# Editing a minibinder against a cyanobacterial DUF433 protein

A leucine sits on a loop between two helices of the target, a DUF433 domain-containing protein from Cyanophyceae. The starting design, a three-helix minibinder of 90 residues, gathers side chains around it, in a site that also holds many arginines.

Target: MEHWGQGDIFAMMQELGVVPSPNIEHNREKLIVLEPGKLIMSLVLQCETPPLREDETGAIRVGNSRVLLETVIRAFQDGASPESIVHRYSTLSLSDVYNTIGYYLRHHDAVEEYLTQREQLAESVQQRLSSTQPDLSLIRSRLLSQQNP

Starting design: DYRARVRDILEIREEDWYELAEEIEEAVRRGELSREKIERFTRRLNRIMAFGMHDAERAVERGGGDPGAVRRRTTAVFQPPVRELEEALR

Predicted starting complex, target first:
Amino acid sequence: MEHWGQGDIFAMMQELGVVPSPNIEHNREKLIVLEPGKLIMSLVLQCETPPLREDETGAIRVGNSRVLLETVIRAFQDGASPESIVHRYSTLSLSDVYNTIGYYLRHHDAVEEYLTQREQLAESVQQRLSSTQPDLSLIRSRLLSQQNP
Amino acid sequence: DYRARVRDILEIREEDWYELAEEIEEAVRRGELSREKIERFTRRLNRIMAFGMHDAERAVERGGGDPGAVRRRTTAVFQPPVRELEEALR
Repeated sequence: MEHWGQGDIFAMMQELGVVPSPNIEHNREKLIVLEPGKLIMSLVLQCETPPLREDETGAIRVGNSRVLLETVIRAFQDGASPESIVHRYSTLSLSDVYNTIGYYLRHHDAVEEYLTQREQLAESVQQRLSSTQPDLSLIRSRLLSQQNP
Repeated sequence: DYRARVRDILEIREEDWYELAEEIEEAVRRGELSREKIERFTRRLNRIMAFGMHDAERAVERGGGDPGAVRRRTTAVFQPPVRELEEALR
């Protein structure tokens, strides 16, 4: 016959799938009123990582999308709002775009170095492989013929 | 298996190409083409192909395959998209 654990709260918590967290318990103690007259909020502030992932090739992509970090940052540098970026790249979430731009603003030099390294890599590959890649001169000339006079 | 990896890499870059091609065609329809935008569009198209080639070659080298075959395959993958965009801009 199964034992109905009298007095063993830890066994009951494990059976219910509840795991006490020491950090949560310490954080709750810090939520006690520290100064008279101040409202203490119950919102638990979490550390979050930026919505950026590096794929196997060293390219950084945004959120769960295939959109490259440089695509979002360059659009922002060109004056696009996060809302217009999501409109153009509909696989992005608005929160991921705002968080990506926020990360860029907080880590400007590191992100600019990454962007520079990506540009330099692309240029070196193009120089090495220019004779084997399809030529874009017709596309370029047709675009030039369609610019406004 | 590096062959599957190469296929996945090139499919992702082909999708990046079609997304940019649609952006270019939209700019044409709106009459929003400056010389600066045209040069940036051309550089972005070249970059998509360059990264596709680079990443595919690295995957082949890690798997012990022939990088020369990958170069021909990458060129073949992008020839129809290039032709389609050329025709769309006629």

That leucine is the target's Leu136. Every structure and every gain or loss in binding described here is computed, and none has been checked by measurement. Edits are always to the binder.

1. Asn46 to Tyr, Arg47 to Ala and Thr75 to Asn together improve the modelled interface. On helix 2, Tyr46 still packs against the target's Gln126 and Leu136, and now hydrogen-bonds to the Leu136 backbone. Ala47 removes a positive charge near the target's Arg74, while binder Arg43 takes over the salt bridge to Glu119. On helix 3, Asn75 keeps the threonine's contacts. No single edit can be credited, and all three carry forward.

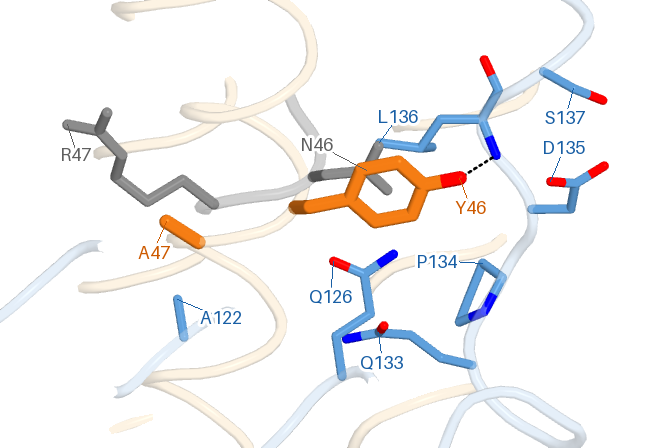
Asn46 to Tyr and Arg47 to Ala near the target's Ala122, Gln126 and Leu136, with old side chains gray, new ones orange and target residues blue. Dashes in these pictures mark polar contacts in a single prediction; the text goes by what most predictions agree on, which may be fewer bonds.

2. With Asn75 to Phe and Leu89 to Arg, predicted binding is far weaker. The complex cannot be placed reliably, so only the old contacts offer clues. Phenylalanine cannot make Asn75's hydrogen bond to the backbone of the target's Thr132. Arg89 would put a charge where leucine rests on the target's Ile139 and Leu143, beside Arg142. Either could be responsible.

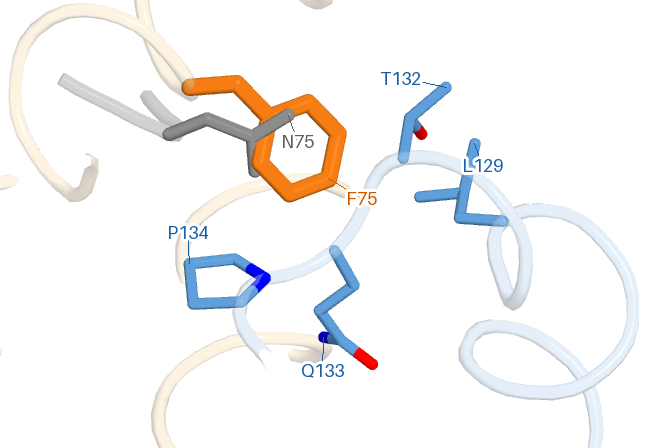
Asn75 to Phe, laid onto the earlier pose near the target's Thr132 and Pro134.

3. Leu33 to Glu, Lys37 to Gln and Glu39 to Gln come out far behind in the prediction, with no dependable binding arrangement. Leu33, in a binder loop, had packed on the target's Gln146, and Glu39 had paired with Arg140, whereas Lys37 only grazed Asp78. Losing both a greasy contact and a salt bridge may be too much.

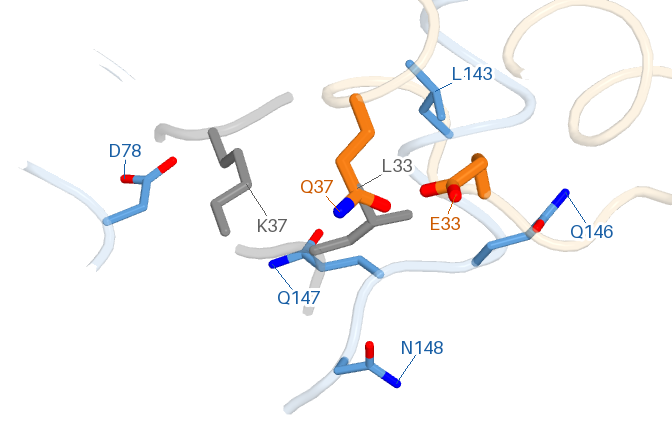
Leu33 to Glu and Lys37 to Gln, laid onto the earlier pose near the target's Asp78, Leu143 and Gln146.

4. Leu85 to Thr and Glu86 to Pro are expected to hurt badly, and the binder's position becomes uncertain. Both original residues lie on helix 3 against the target's Ile139, with Glu86 also touching Leu138. Threonine offers less hydrophobic surface and proline disrupts helical hydrogen bonding, so the pair probably undermines this patch.

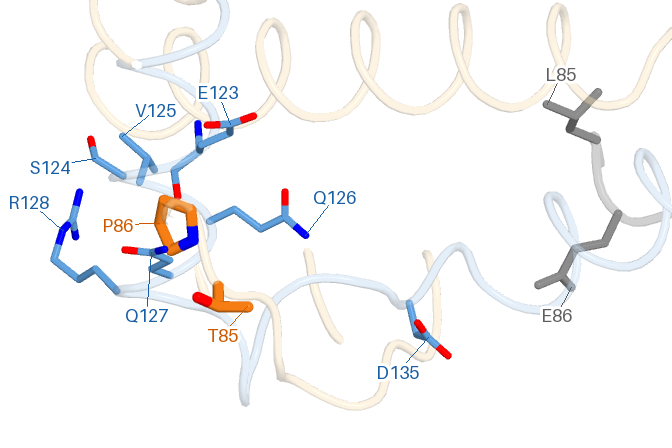
Leu85 to Thr and Glu86 to Pro, laid onto the earlier pose, with the target's Glu123 to Arg128 and Asp135 drawn.

5. Ile12 to Lys weakens predicted binding. The helix 1 isoleucine only brushes the target's Glu56 and Arg61, and lysine finds no lasting partner. Hydrogen bonds from the binder's loop to the target's Asn148 also disappear, but the local contacts do not explain the result.

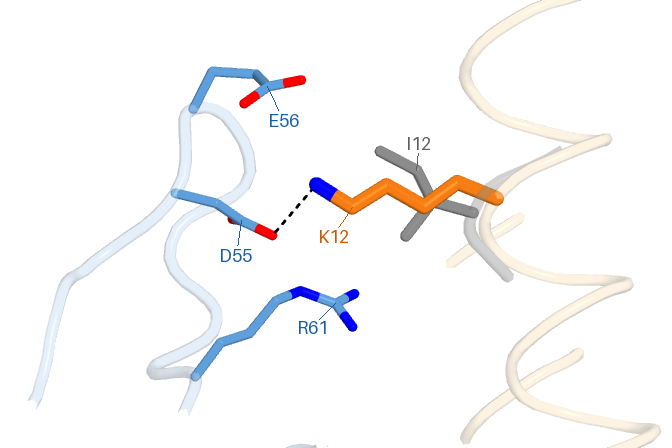
Ile12 to Lys beside the target's Glu56 and Arg61.

6. After Arg44 to Ile, the modelled interface deteriorates sharply and no trustworthy complex emerges. Arg44, on helix 2, packs against the target's Arg74 despite their like charges, so removing it might have seemed helpful. Perhaps its long, flexible side chain fits where a short, branched one cannot.

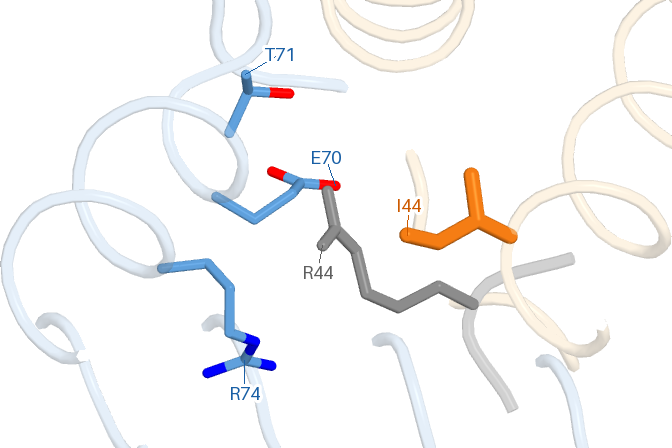
Arg44 to Ile, laid onto the earlier pose near the target's Glu70, Thr71 and Arg74.

7. Asp16 to Glu leaves predicted binding about the same. Both acids reach from helix 1 to form a salt bridge with the target's Arg61 and pack on Leu68. The extra length seems tolerated without adding anything, and Asp16 stays.

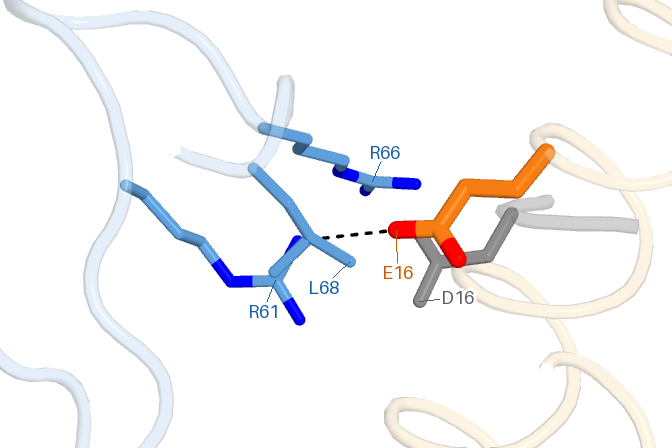
Asp16 to Glu near the target's Arg61, Arg66 and Leu68.

8. Arg43 to Asn comes out behind the best design so far in the prediction. Arginine forms a salt bridge with the target's Glu119, while the shorter, neutral asparagine holds no stable contact. A long, positive side chain seems better suited to this acidic spot.

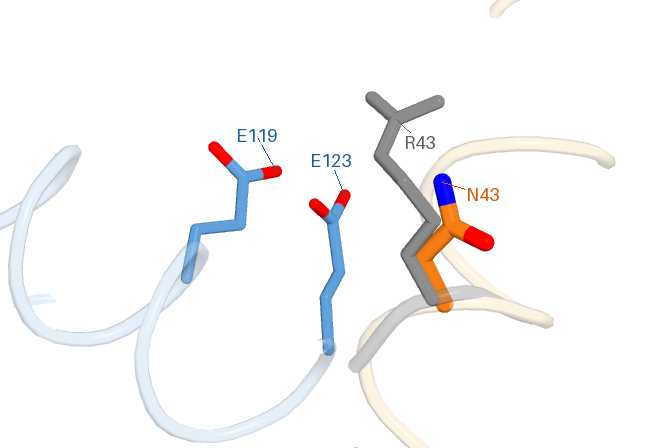
Arg43 to Asn facing the target's Glu119 and Glu123.

9. Met49 to Gln is expected to hurt. From helix 2, methionine lies across the target's Gln133, Pro134 and Leu136. Glutamine keeps only the Leu136 contact, and binder Leu45 loses its own hold on that leucine. The side chains are similar in length, which suggests that this loop prefers a nonpolar partner.

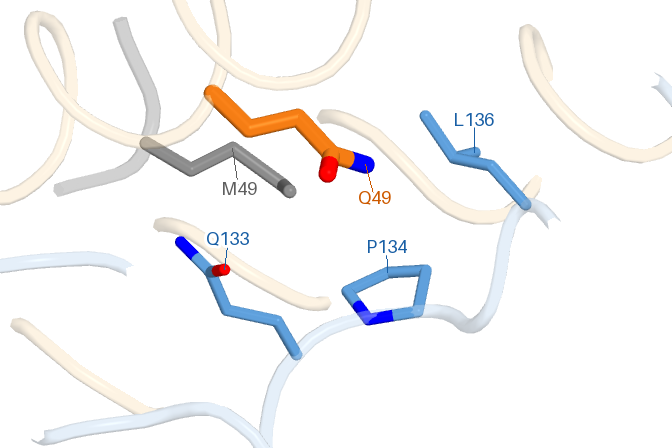
Met49 to Gln against the target's Gln133, Pro134 and Leu136.

10. With Asp55 to Thr, the modelled interface deteriorates. The new helix 2 residue keeps the packing on the target's Thr57 and even adds a hydrogen bond to its backbone. Elsewhere, binder Arg43 loses its salt bridge to Glu119, which may outweigh the local gain.

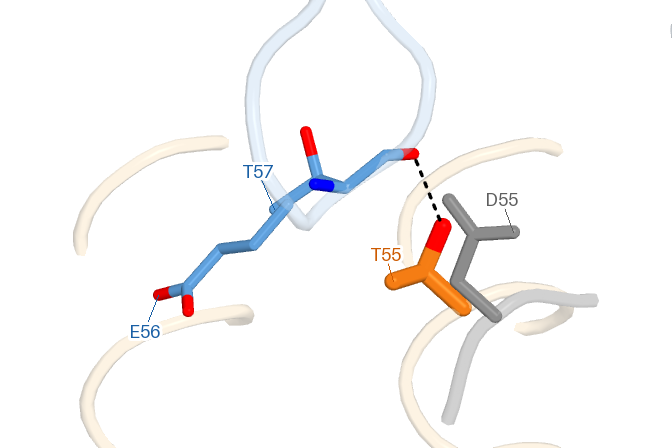
Asp55 to Thr beside the target's Glu56 and Thr57.

11. Glu22 to Ala, Glu39 to Leu and Glu57 to Gln give weaker predicted binding. Glu22 had only faint contact with the target's Arg88, but Glu39 and Glu57 formed salt bridges with Arg140 and Arg128, which their neutral replacements merely skim. The lost charge pairs are a likely cause, though their shares cannot be separated.

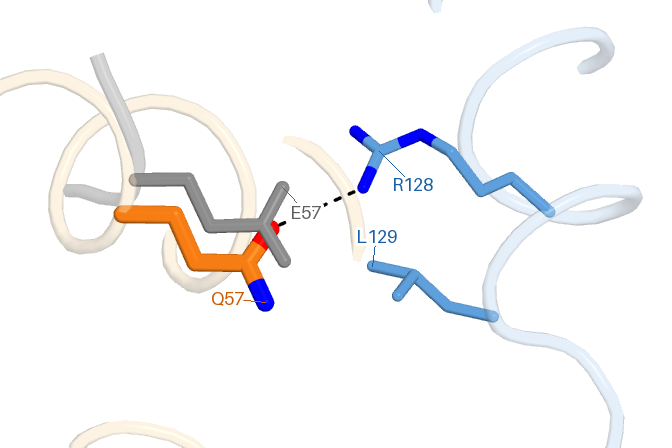
Glu57 to Gln near the target's Arg128 and Leu129.

12. Arg13 to Tyr and Val28 to Ala, both on helix 1, come out ahead in the prediction. Arg13 hydrogen-bonded to the target's Thr57 but sat close to Arg61 and Arg118, which neutral tyrosine touches lightly. Position 28 makes only glancing contact either way. Relief of charge repulsion is plausible, although neither edit is tested alone. Both join the best design so far.

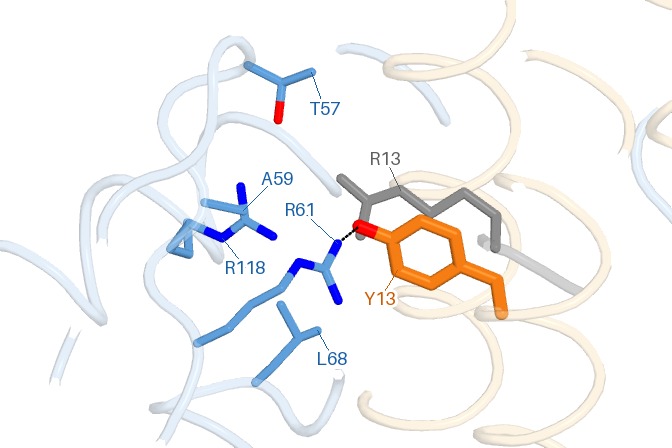
Arg13 to Tyr among the target's Thr57, Arg61, Leu68 and Arg118.

13. Tyr13 to Arg, Tyr46 to Asp and Asn75 to Thr make predicted binding weaker. Arg13 again crowds the target's Arg61 and Arg118. Asp46 hydrogen-bonds to the target's Gln126 but loses the bond to the Leu136 backbone, while Thr75 makes the same contacts as asparagine. That points toward positions 13 and 46 without distinguishing between them.

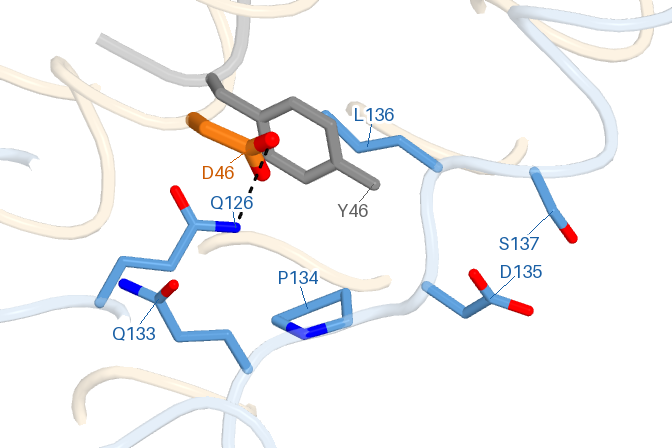
Tyr46 to Asp near the target's Gln126, Asp135 and Leu136.

14. The modelled interface deteriorates with Glu87 to Pro. Either residue scarcely reaches the target's Arg142, so direct contact explains little. Proline may distort the end of helix 3, and the binder's Trp17 and Leu33 lose their packing on the target's Leu136 and Leu143, respectively.

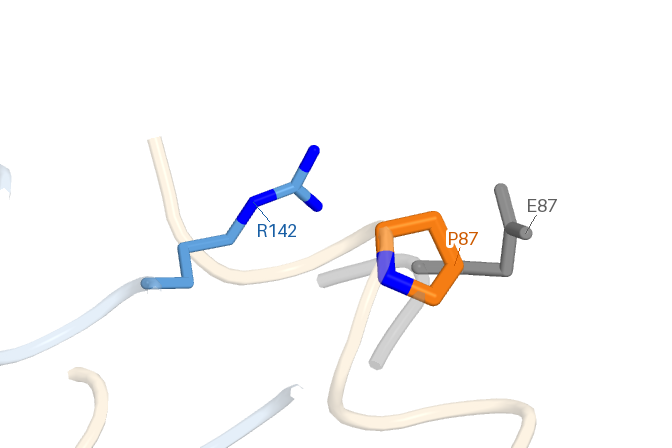
Glu87 to Pro beside the target's Arg142.

15. Glu19 to Gly is expected to help. Glutamate packed on the target's Tyr89, whereas glycine hardly touches it or Arg88. Elsewhere on helix 1, Arg5 and Glu11 gain salt bridges to the target's Glu56 and Arg66, though other contacts are lost. Glycine usually destabilizes helices, but here the freed space may let this one settle differently. The edit carries forward.

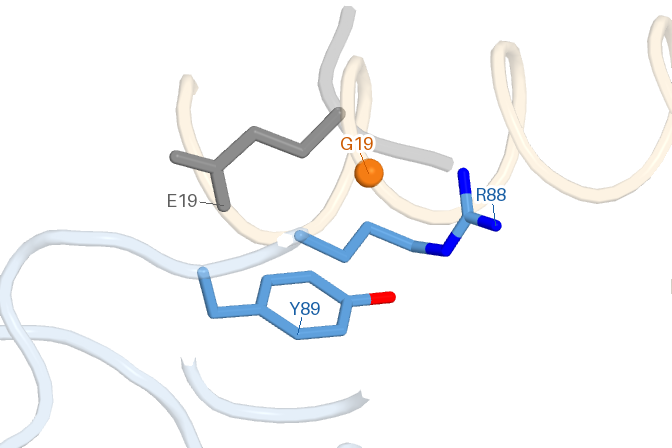
Glu19 to Gly next to the target's Arg88 and Tyr89.

16. His54 to Tyr comes out behind in the prediction. The larger ring on helix 2 keeps contact with the target's Leu121 and adds Val125. However, binder Glu11 loses Arg66 and Glu15 loses Val67, so the extra bulk may shift the binder at the expense of helix 1.

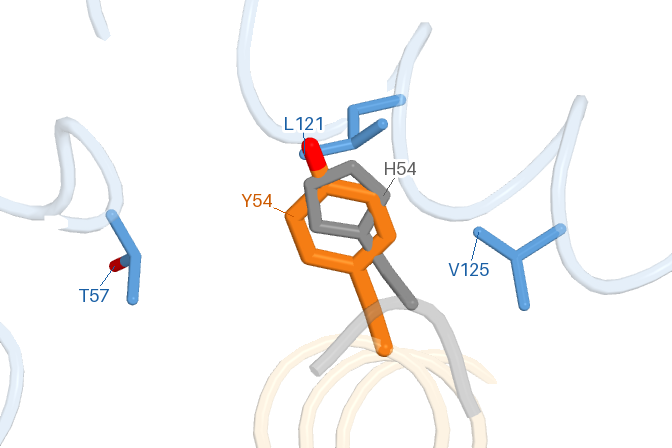
His54 to Tyr near the target's Leu121 and Val125.

17. Glu15 to Arg and Arg43 to Lys leave predicted binding essentially unchanged. Glu15 hydrogen-bonds to the target's Ser90 and Thr91 and packs on Val67, while arginine only brushes Tyr89. Lys43 forms salt bridges with the target's Glu119 and Glu123, where Arg43 by now has no consistent contact. A loss and a gain may cancel, and neither edit is kept.

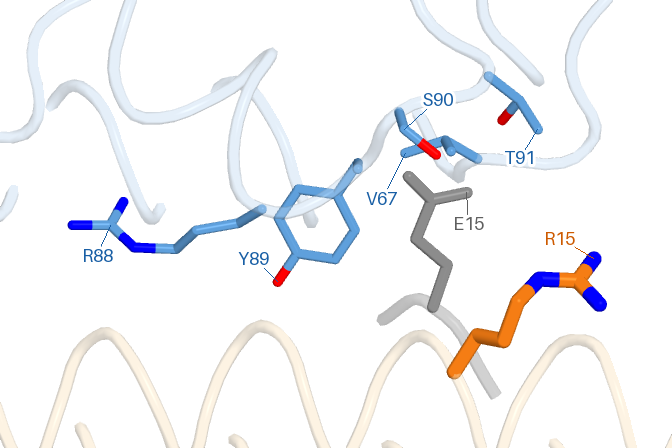
Glu15 to Arg near the target's Val67, Tyr89, Ser90 and Thr91.

The best overall is design 15, which carries Tyr13, Gly19, Ala28, Tyr46, Ala47 and Asn75. Its predicted binding is far stronger than that of the starting design, and its interface is modelled with confidence.

Final design: DYRARVRDILEIYEEDWYGLAEEIEEAARRGELSREKIERFTRRLYAIMAFGMHDAERAVERGGGDPGAVRRRTNAVFQPPVRELEEALR

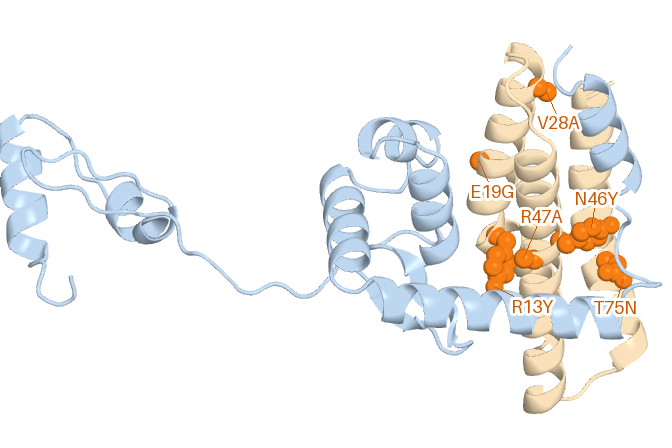
The final complex, with the target pale blue, the binder pale orange and side chains that differ from the start as orange spheres.

The predictions favor a largely nonpolar core. Binder Leu45, Tyr46, Met49 and Val82 surround the target's Leu136, and Leu85 and Leu89 rest on Ile139. Phe51 covers the target's Leu121 and Ala122, and Ile24, Leu33 and Ile38 meet Leu143. Of these positions, only 49 is tested alone, and methionine is preferred to glutamine. At binder position 75, a small polar side chain can hydrogen-bond to the target's Thr132 backbone.

Around that core, the predictions favor acids facing target arginines, notably Glu39 at Arg140 and Glu57 at Arg128, and accept either acid at binder position 16. They also favor arginine over asparagine at 43, Arg44 (which ends up paired with the target's Asp78), and little bulk at 19. The best design has neutral residues at 13 and 47, where arginines once faced like charges.

The predictions argue against polar replacements in the core, prolines in helix 3 and neutralizing several acids at once. An added local contact is not enough either: Tyr54 and Thr55 each make one, yet both weaken predicted binding while salt bridges vanish elsewhere.